Side-chain changes in an antibody Fv against a Pseudomonas DUF7693 protein

The surface this Fv covered on its target, a DUF7693 domain-containing protein from Pseudomonas, was a patch of loops and neighboring strands. It mixed several acidic side chains and an arginine with a small group of aliphatic residues.

Target sequence: MSAAPLSSRETCQLFRDIALGIRTLRNLDETPWADALGATMVVGADGWIITLRIHEDGRFHCERCESLDGRVYAFDSSQRYGTDPIELLSTWELARLATLLGEM

Starting Fv: VH: QITLKESGPTLVKPTQTLTLTCTVSGFSLTSYSVHWIRQPPGKALEWLGVIKLSGRKKYNAAFMSRLTITKDNSKNQVVLTMNNMDPVDTATYYCARENNITQGLDYWGQGTLVTVSS VL: DIQMTQSPSSLSASVGDRVTITCKASQDVKKKLAWYQQKPGKAPKLLIYDATKLQTGVPDRFSGSGYGTDFTFTISSLQPEDIATYFCQQSKGSTSTFGQGTKLEIK

Predicted starting complex, target first:
């Protein structure tokens, strides 16, 4: 029996924890931020695996997130406003997360 | 539960190509990077290379001209290919998993001794 | 190319002794330094990661310190089962280098 998918809200909470310093990011693929513009960046947070799509202007979205128990959030380009985990972050949370990623 | 096992020939003649397969169990190759390391008898560990969870590869510069690492995520296999073997390449060859929290090599295969001689 | 110089090459100590092994990196590796124990005929076992952090299941008599280029591995009170060869490993930038090893024996 397959596990339930990881929800956008659960994925957003992971990003909140990172922004607040509760969980520490690691650059799992060791692709620096500058090299990820127009491509992807693979990062980890306490065993969670996050693939970020980084746009050339520096905006980003969560392409995929896998939880410790193997549940998966996957970005669906047909999603409506409010279902993207990055869009659910407050302005302060997003700014903090962007700073942490930029230092990678 | 988490295991890695190296398999392939134990005897190779000089100039031949070595192919070793690391078969993994208990984790996904889409979630963990796998390294190859060797150890000549009685000598230090030598890092050969890594295939990252994304499929990106890095090699030790000393071996890069004759070394290829590939994987098949669906078969749980990581393959080392080393061309133009020489007796100095006689060693125990290990594959090892990179932990995605600590990034240390937390699980190793038992190793396979490859002897290169006439 | 980051080279790791480990010292001493071999060490003989008594049960209960404090044992110290050092590694020096030719370049700044920050905290990307691990320590491994290898017993004869066995694969290495991870003891310390991120220079100072103890791997799960490893006794707390083992510890590590350092940042940048100079690193120290310590056994606070040597036990008979600690006879092994110890290796440091740098992993900065997805490439890696091991130290040449330190063989530890009991007097």
């Amino acid at each position: 029996m397959s596990a339930a998918p990881l929800s956008s809200r659960e994925t957003c909470q992971l990003f909140r924890d990172i922004a607040l310093g509760i969980r520490t990011l690691r650059n799992l693929d060791e692709t620096p931020w500058a090299d990820a513009l127009g491509a992807t960046m693979v990062v980890g947070a306490d065993g969670w695996i996050i693939t970020l799509r980084i746009h050339e202007d520096g905006r980003f979205h969560c392409e995929r997130c896998e939880s410790l128990d193997g549940r998966v959030y996957a970005f669906d380009s047909s999603q409506r406003y409010g279902t993207d985990p990055i869009e659910l972050l407050s302005t302060w949370e997003l700014a903090r997360l962007a700073t942490l990623l930029g230092e990678m | 539960q988490i295991t890695l096992k190296e398999s392939g020939p134990t005897l190779v003649k000089p100039t031949q190509t070595l192919t070793l397969t690391c078969t993994v169990s208990g984790f996904s190759l889409t979630s963990y990077s796998v390294h190859w390391i060797r150890q000549p008898p009685g000598k230090a560990l030598e890092w050969l290379g890594v295939i990252k969870l994304s499929g990106r590869k890095k090699y030790n510069a000393a071996f890069m001209s004759r070394l290829t690492i590939t994987k098949d995520n669906s078969k749980n296999q990581v393959v080392l290919t080393m061309n133009n073997m020489d007796p100095v390449d006689t060693a125990t060859y290990y594959c090892a998993r990179e932990n995605n929290i600590t990034q240390g090599l937390d699980y190793w295969g038992q190793g396979t001794l490859v002897t290169v001689s006439s | 190319d980051i080279q790791m110089t480990q010292s001493p090459s071999s060490l003989s100590a008594s049960v209960g002794d404090r044992v110290t092994i050092t590694c020096k990196a030719s370049q700044d590796v920050k905290k990307k330094l691990a320590w491994y124990q290898q017993k004869p005929g066995k694969a290495p076992k991870l003891l310390i990661y991120d220079a100072t952090k103890l791997q799960t299941g490893v006794p707390d008599r083992f510890s590590g310190s350092g940042y940048g280029t100079d690193f120290t591995f310590t056994i606070s009170s040597l036990q008979p089962e600690d006879i092994a060869t110890y290796f440091c490993q740098q992993s900065k930038g997805s490439t890696s280098t091991f130290g040449q090893g330190t063989k530890l024996e009991i007097k």

All structures and verdicts on binding here came from computed predictions, and nothing was measured. Numbering runs sequentially along each chain rather than following an antibody scheme.

In the starting model, CDR-H2 lay along target Leu28, Asp29 and Thr31 and reached the strand residues Val42 and Ile49. CDR-H3 met target Arg26, Leu28, Asp46 and Gly47, while CDR-H1 reached Glu66. VL contributed charged residues near target Arg26 and Glu30.

1. With VH Ser54Thr and VH Ile101Val, the complex was predicted to form more readily. In CDR-H2, Thr54 kept the hydrogen bond to target Asp29 and, with its extra methyl group, rested against Asp29 and Val42. In CDR-H3, Val101 retained the backbone hydrogen bond to target Arg26 and the contact with Asp46, but let go of Gly47. VH Lys52 also gained a salt bridge to target Glu30. Neither mutation could be credited separately, and both went forward in the current lead.

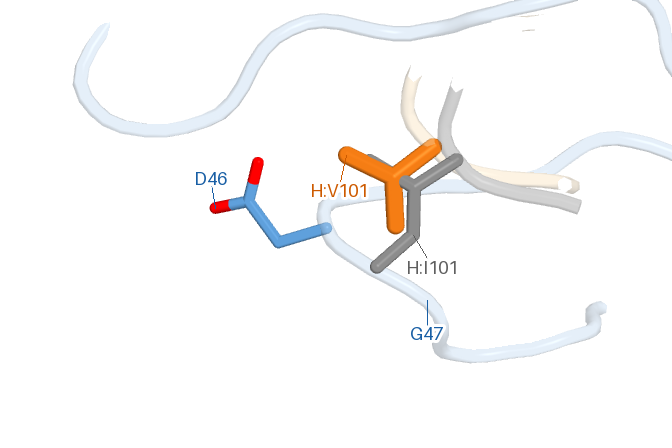
VH Ile101Val beside target Asp46 and Gly47, with the old side chain gray, the new one orange and target residues blue. Only one of the repeated predictions is pictured each time, with dashes for its possible hydrogen bonds; the text follows the consensus of the predictions, so the two can differ.

2. Honestly, the VH Lys52Asn mutant looked like a big step backward in the prediction. The lysine had hydrogen-bonded to the backbone of target Leu28, lain along Asp29 and paired with Glu30. The variant could not be placed reliably, but a short, neutral asparagine probably lacked the reach and charge to engage this acidic loop.

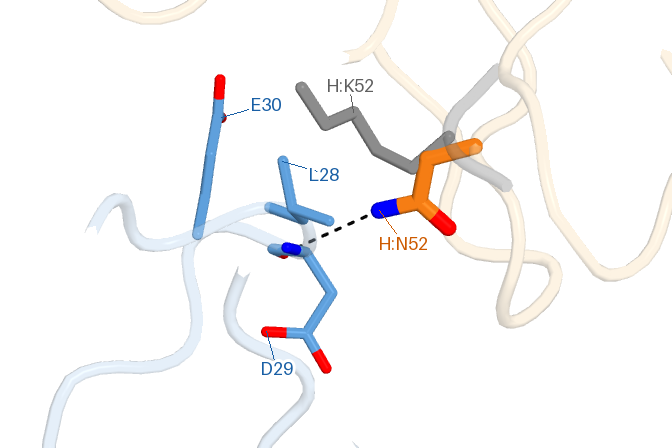
VH Lys52Asn with target Leu28, Asp29 and Glu30.

3. Taken on its own, VH Gln103Gly appeared to favor predicted binding, and it joined the current lead. The glutamine in CDR-H3 had leaned against target Arg26, whereas glycine only grazed it. No new contact explained the gain.

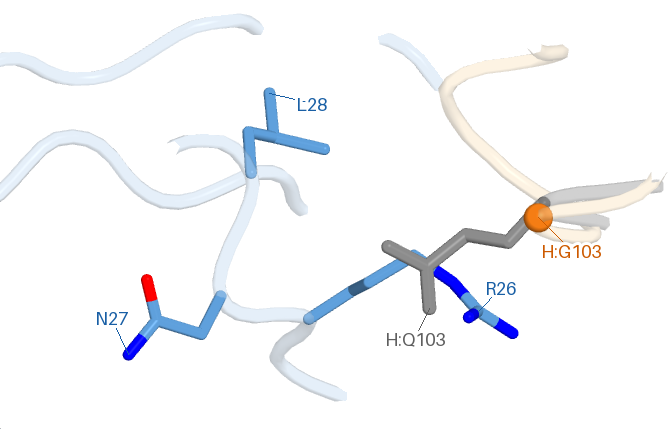
VH Gln103Gly with target Arg26, Asn27 and Leu28.

4. With VH Thr102Asp, the complex was expected to form less readily. The backbone hydrogen bond from this CDR-H3 position to target Arg26 disappeared, and the aspartate hardly reached that arginine despite its opposite charge. A new salt bridge between VH Lys58 and target Glu30 did not compensate, so threonine stayed.

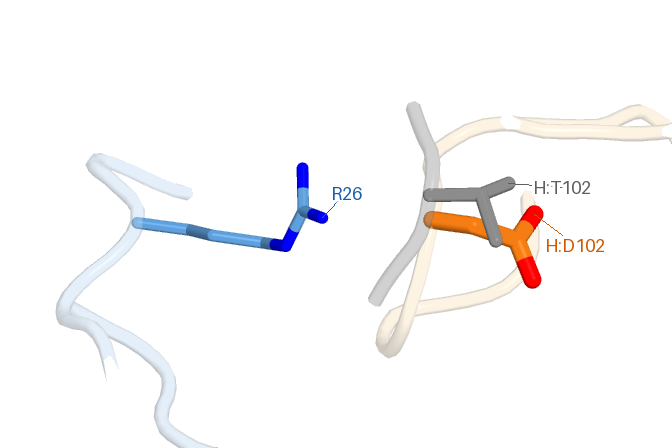
VH Thr102Asp with target Arg26.

5. The VH Arg56His mutant looked like a wash in the model. Arginine had hydrogen-bonded to target Thr31 and the Glu30 backbone, while histidine bonded to Asp29 instead, and VH Lys52 lost its salt bridge to target Glu30. The new bond may have offset those losses. The current lead kept arginine.

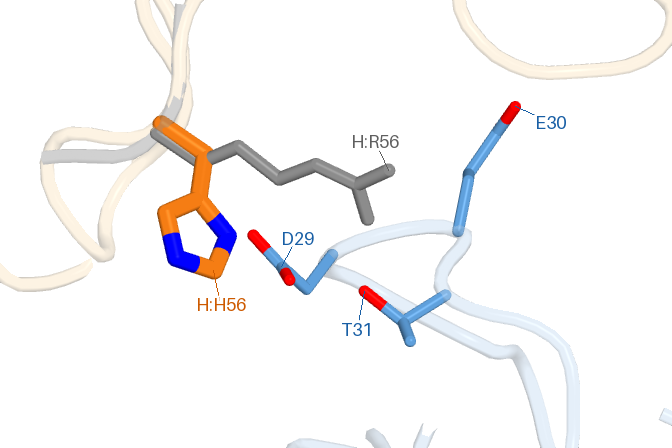
VH Arg56His with target Asp29, Glu30 and Thr31.

6. Taken together, VH Ser31Phe and VH Leu53Ile appeared to disfavor modelled binding. In CDR-H1, phenylalanine settled against target Ile49 and Glu66, which serine had only brushed. In CDR-H2, isoleucine kept the contact with target Leu28 and added Val42 and Ile49. The extra contact thus did not help. An aromatic ring crowding a carboxylate might have been costly, but the blame could not be assigned, and both mutations were dropped.

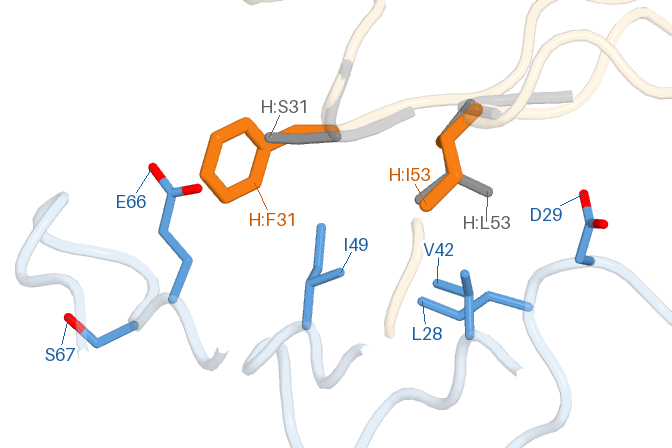
VH Ser31Phe and VH Leu53Ile with target Leu28, Val42, Ile49 and Glu66.

7. With VH Asn100Gln, the complex was predicted to form less readily. Asparagine had sat against target Leu28, and the longer glutamine lay against Gly47 and Ile49 instead. Since the amide group was unchanged, the extra length was the likely problem at this CDR-H3 position.

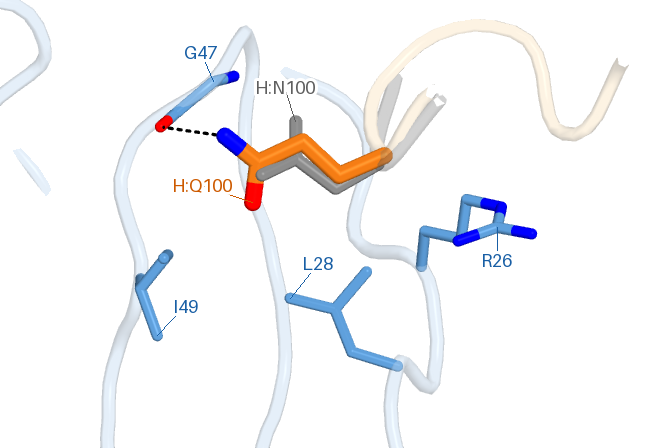
VH Asn100Gln with target Leu28, Gly47 and Ile49.

8. Frankly, the VH Thr54Phe mutant looked like a major setback for predicted binding. Threonine had offered target Asp29 a hydrogen bond while fitting against Val42. No trustworthy arrangement emerged for phenylalanine, which has no hydroxyl and was presumably too bulky for a spot that had accepted serine and threonine.

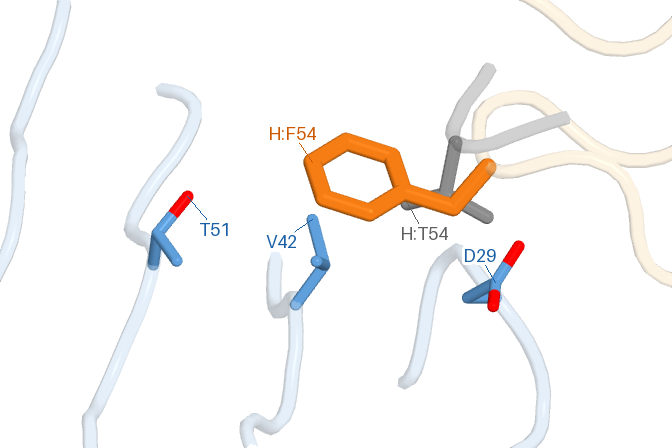
VH Thr54Phe with target Asp29, Val42 and Thr51.

9. By itself, VH Asn100Phe appeared to disfavor computed binding strongly. The model gave no dependable placement to compare with asparagine's contact on target Leu28. Alongside the glutamine result, this suggested limited room at the position, even for a hydrophobic ring near a target leucine.

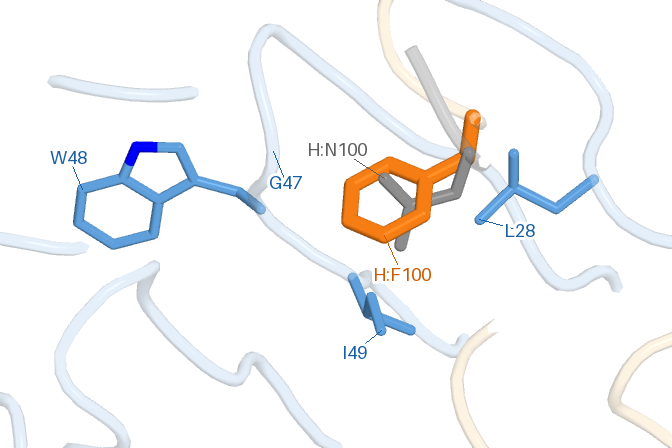
VH Asn100Phe with target Leu28, Gly47, Trp48 and Ile49.

10. With VH Asn100Tyr and VH Thr102Arg, the complex was expected to form far less readily. The original residues had contacted target Leu28 and Arg26, respectively, and the geometry of their replacements was too uncertain to read. Tyrosine fitted the pattern of larger residues faring badly at VH position 100, although the arginine could also have contributed.

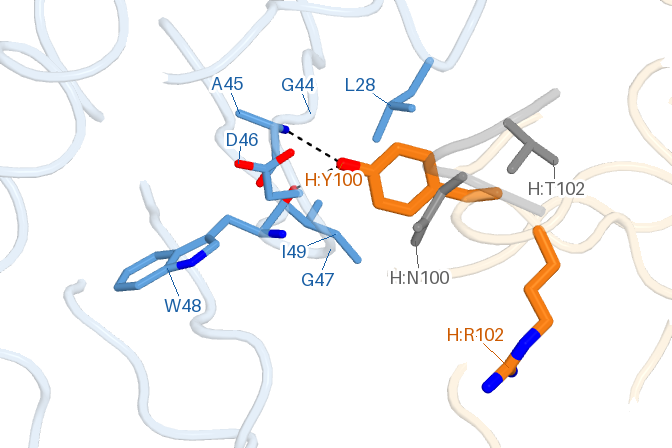
VH Asn100Tyr and VH Thr102Arg with target Leu28 and the stretch from Gly44 to Ile49.

11. The VH Val101Ser mutant looked like an even trade in the prediction. Serine stayed against target Asp46 and hydrogen-bonded to the Gly47 backbone, while the backbone bond to Arg26 was lost. One polar contact seemed to stand in for another, and valine remained in the current lead.

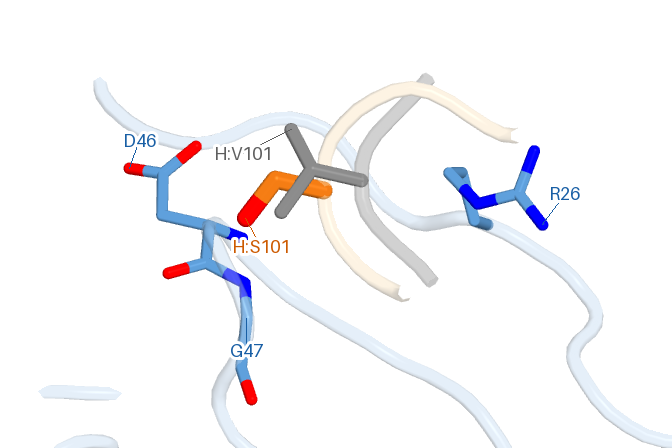
VH Val101Ser with target Arg26, Asp46 and Gly47.

12. Taken on its own, VH Ser31Arg appeared to favor modelled binding. Where serine had scarcely reached the target, arginine stretched across Ile49 and Glu66, formed a salt bridge with Glu66 and hydrogen-bonded to the Ser67 backbone. Its aliphatic stem and charged tip plausibly suited this partly hydrophobic, partly acidic strand surface. VH Leu53 also picked up target Ile49, while VH Asn100 lost its contact with target Leu28. The mutation was carried forward.

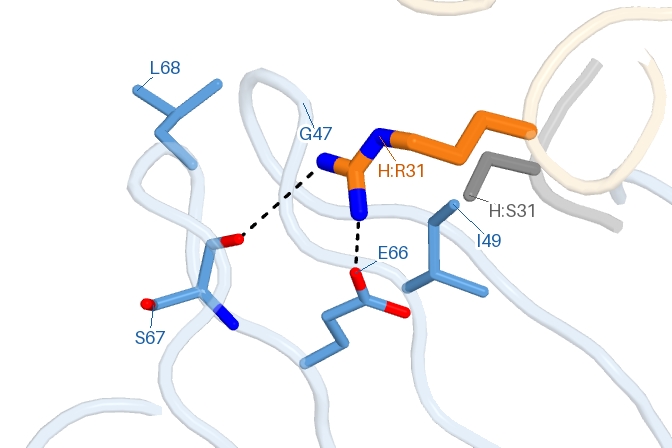
VH Ser31Arg with target Ile49, Glu66 and Ser67.

13. With VH Asn99Asp and VL Lys31Asn, the complex was predicted to form about as readily as before. VH Asn99 had only skimmed target Arg26, and aspartate made no lasting contact. VL position 31 had no persistent partner with either residue, which probably helped make the changes tolerable. VH Asn100 regained target Leu28, but neither mutation was kept.

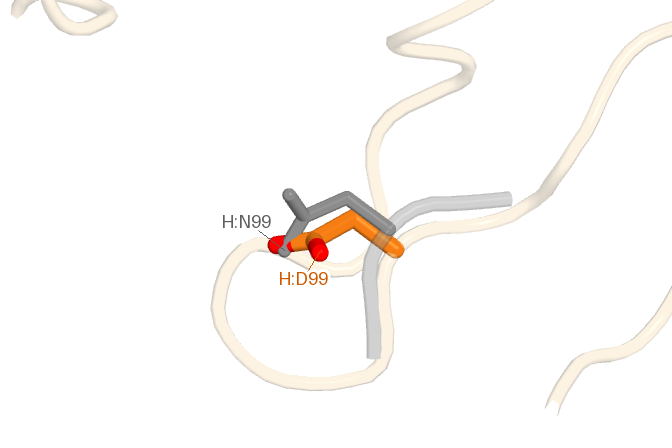
VH Asn99Asp, with no target residue near enough to be drawn.

14. Honestly, the VH Gly103Gln reversion looked like a wash in the model. Glutamine lay against target Arg26 again and hydrogen-bonded to the Asn27 backbone. Target Arg26 regained its bond to the VH Val101 backbone and switched salt-bridge partners from VH Glu98 to VL Asp50. Glycine's earlier advantage did not show in this background, which now included VH Arg31, but the current lead stayed unchanged.

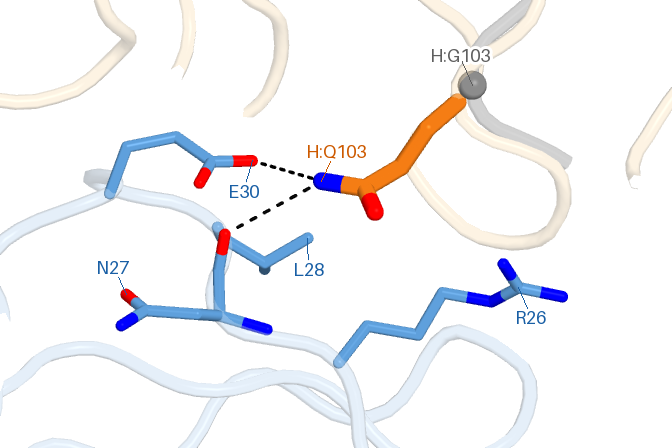
VH Gly103Gln with target Arg26, Asn27, Leu28 and Glu30.

15. Taken as a pair, VH Gly103Gln and VL Ser94Gly appeared to favor predicted binding, and both entered the current lead. The contacts around target Arg26 and Asn27 changed as in the previous variant, and VH Lys52 lost its salt bridge to target Glu30. Since the glutamine alone had been neutral, the CDR-L3 glycine seemed to make the difference, at least in this combination. It came only marginally close to target Glu30, where serine had made no stable contact, so direct contacts did not explain the gain.

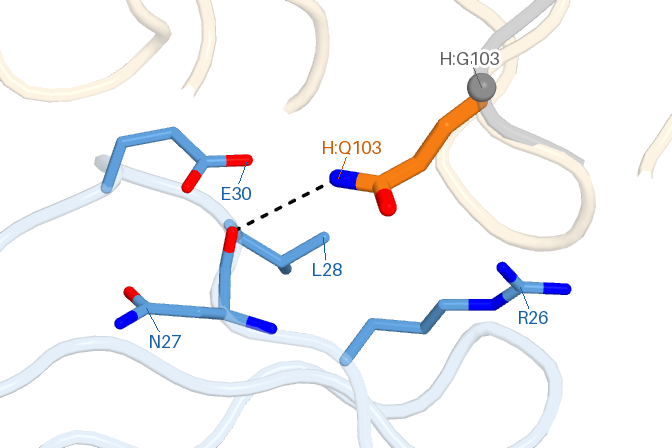
VH Gly103Gln in the paired variant, with target Arg26, Asn27, Leu28 and Glu30.

16. With VH Ser33Phe, the complex was expected to form far less readily. The ring pressed against target Leu28, which the CDR-H1 serine had only grazed. Meanwhile, VH Lys52 and VH Gln103 lost their hydrogen bonds to the target backbone at Leu28 and Asn27, and VH Thr54 left target Val42. The added bulk probably wedged the neighboring loops away from their partners, and serine was retained.

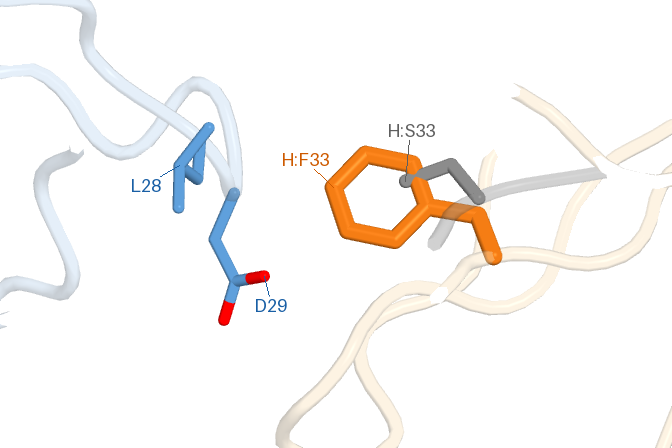
VH Ser33Phe with target Leu28 and Asp29.

The best design overall was variant 15, which differed from the start by VH Ser31Arg, VH Ser54Thr, VH Ile101Val and VL Ser94Gly. Its predicted binding was far better than that of the starting Fv, and its interface was modelled with confidence.

Final Fv: VH: QITLKESGPTLVKPTQTLTLTCTVSGFSLTRYSVHWIRQPPGKALEWLGVIKLTGRKKYNAAFMSRLTITKDNSKNQVVLTMNNMDPVDTATYYCARENNVTQGLDYWGQGTLVTVSS VL: DIQMTQSPSSLSASVGDRVTITCKASQDVKKKLAWYQQKPGKAPKLLIYDATKLQTGVPDRFSGSGYGTDFTFTISSLQPEDIATYFCQQSKGGTSTFGQGTKLEIK

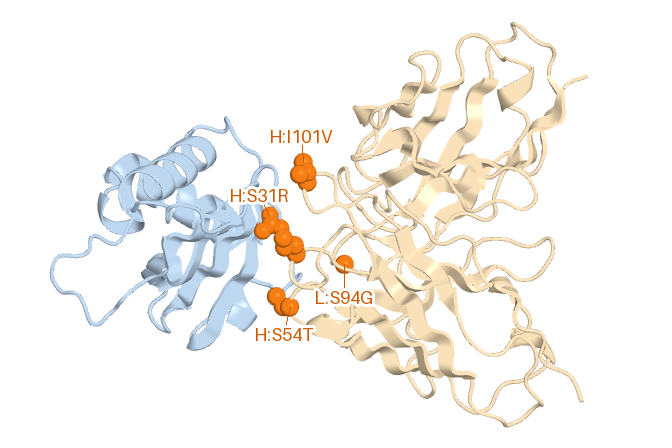
The whole final complex, with the target pale blue, the binder pale orange and the side chains that differ from the start as orange spheres.

For this target, the predictions favored a binder that followed the loop from Arg26 to Thr31 and hydrogen-bonded to its backbone. In CDR-H2, that meant a long, positive Lys52 reaching target Leu28, an aliphatic Leu53 against target Leu28 and Ile49, and a compact Thr54 beside target Asp29 and Val42. VH Arg56 and Lys58 held the backbone of target Glu30, although histidine served about as well at position 56. On the strands, the preferred partner for target Ile49 and Glu66 was VH Arg31.

Target Arg26 was best met by VL Asp50, the backbone of a modestly sized VH residue 101, and VH Gln103 accompanied by glycine at VL 94. The predictions argued against shortening VH Lys52 to asparagine, placing aspartate at VH 102 or enlarging VH Asn100. Above all, they disfavored aromatic rings at VH 33, 54 and 100, where small polar side chains fared much better.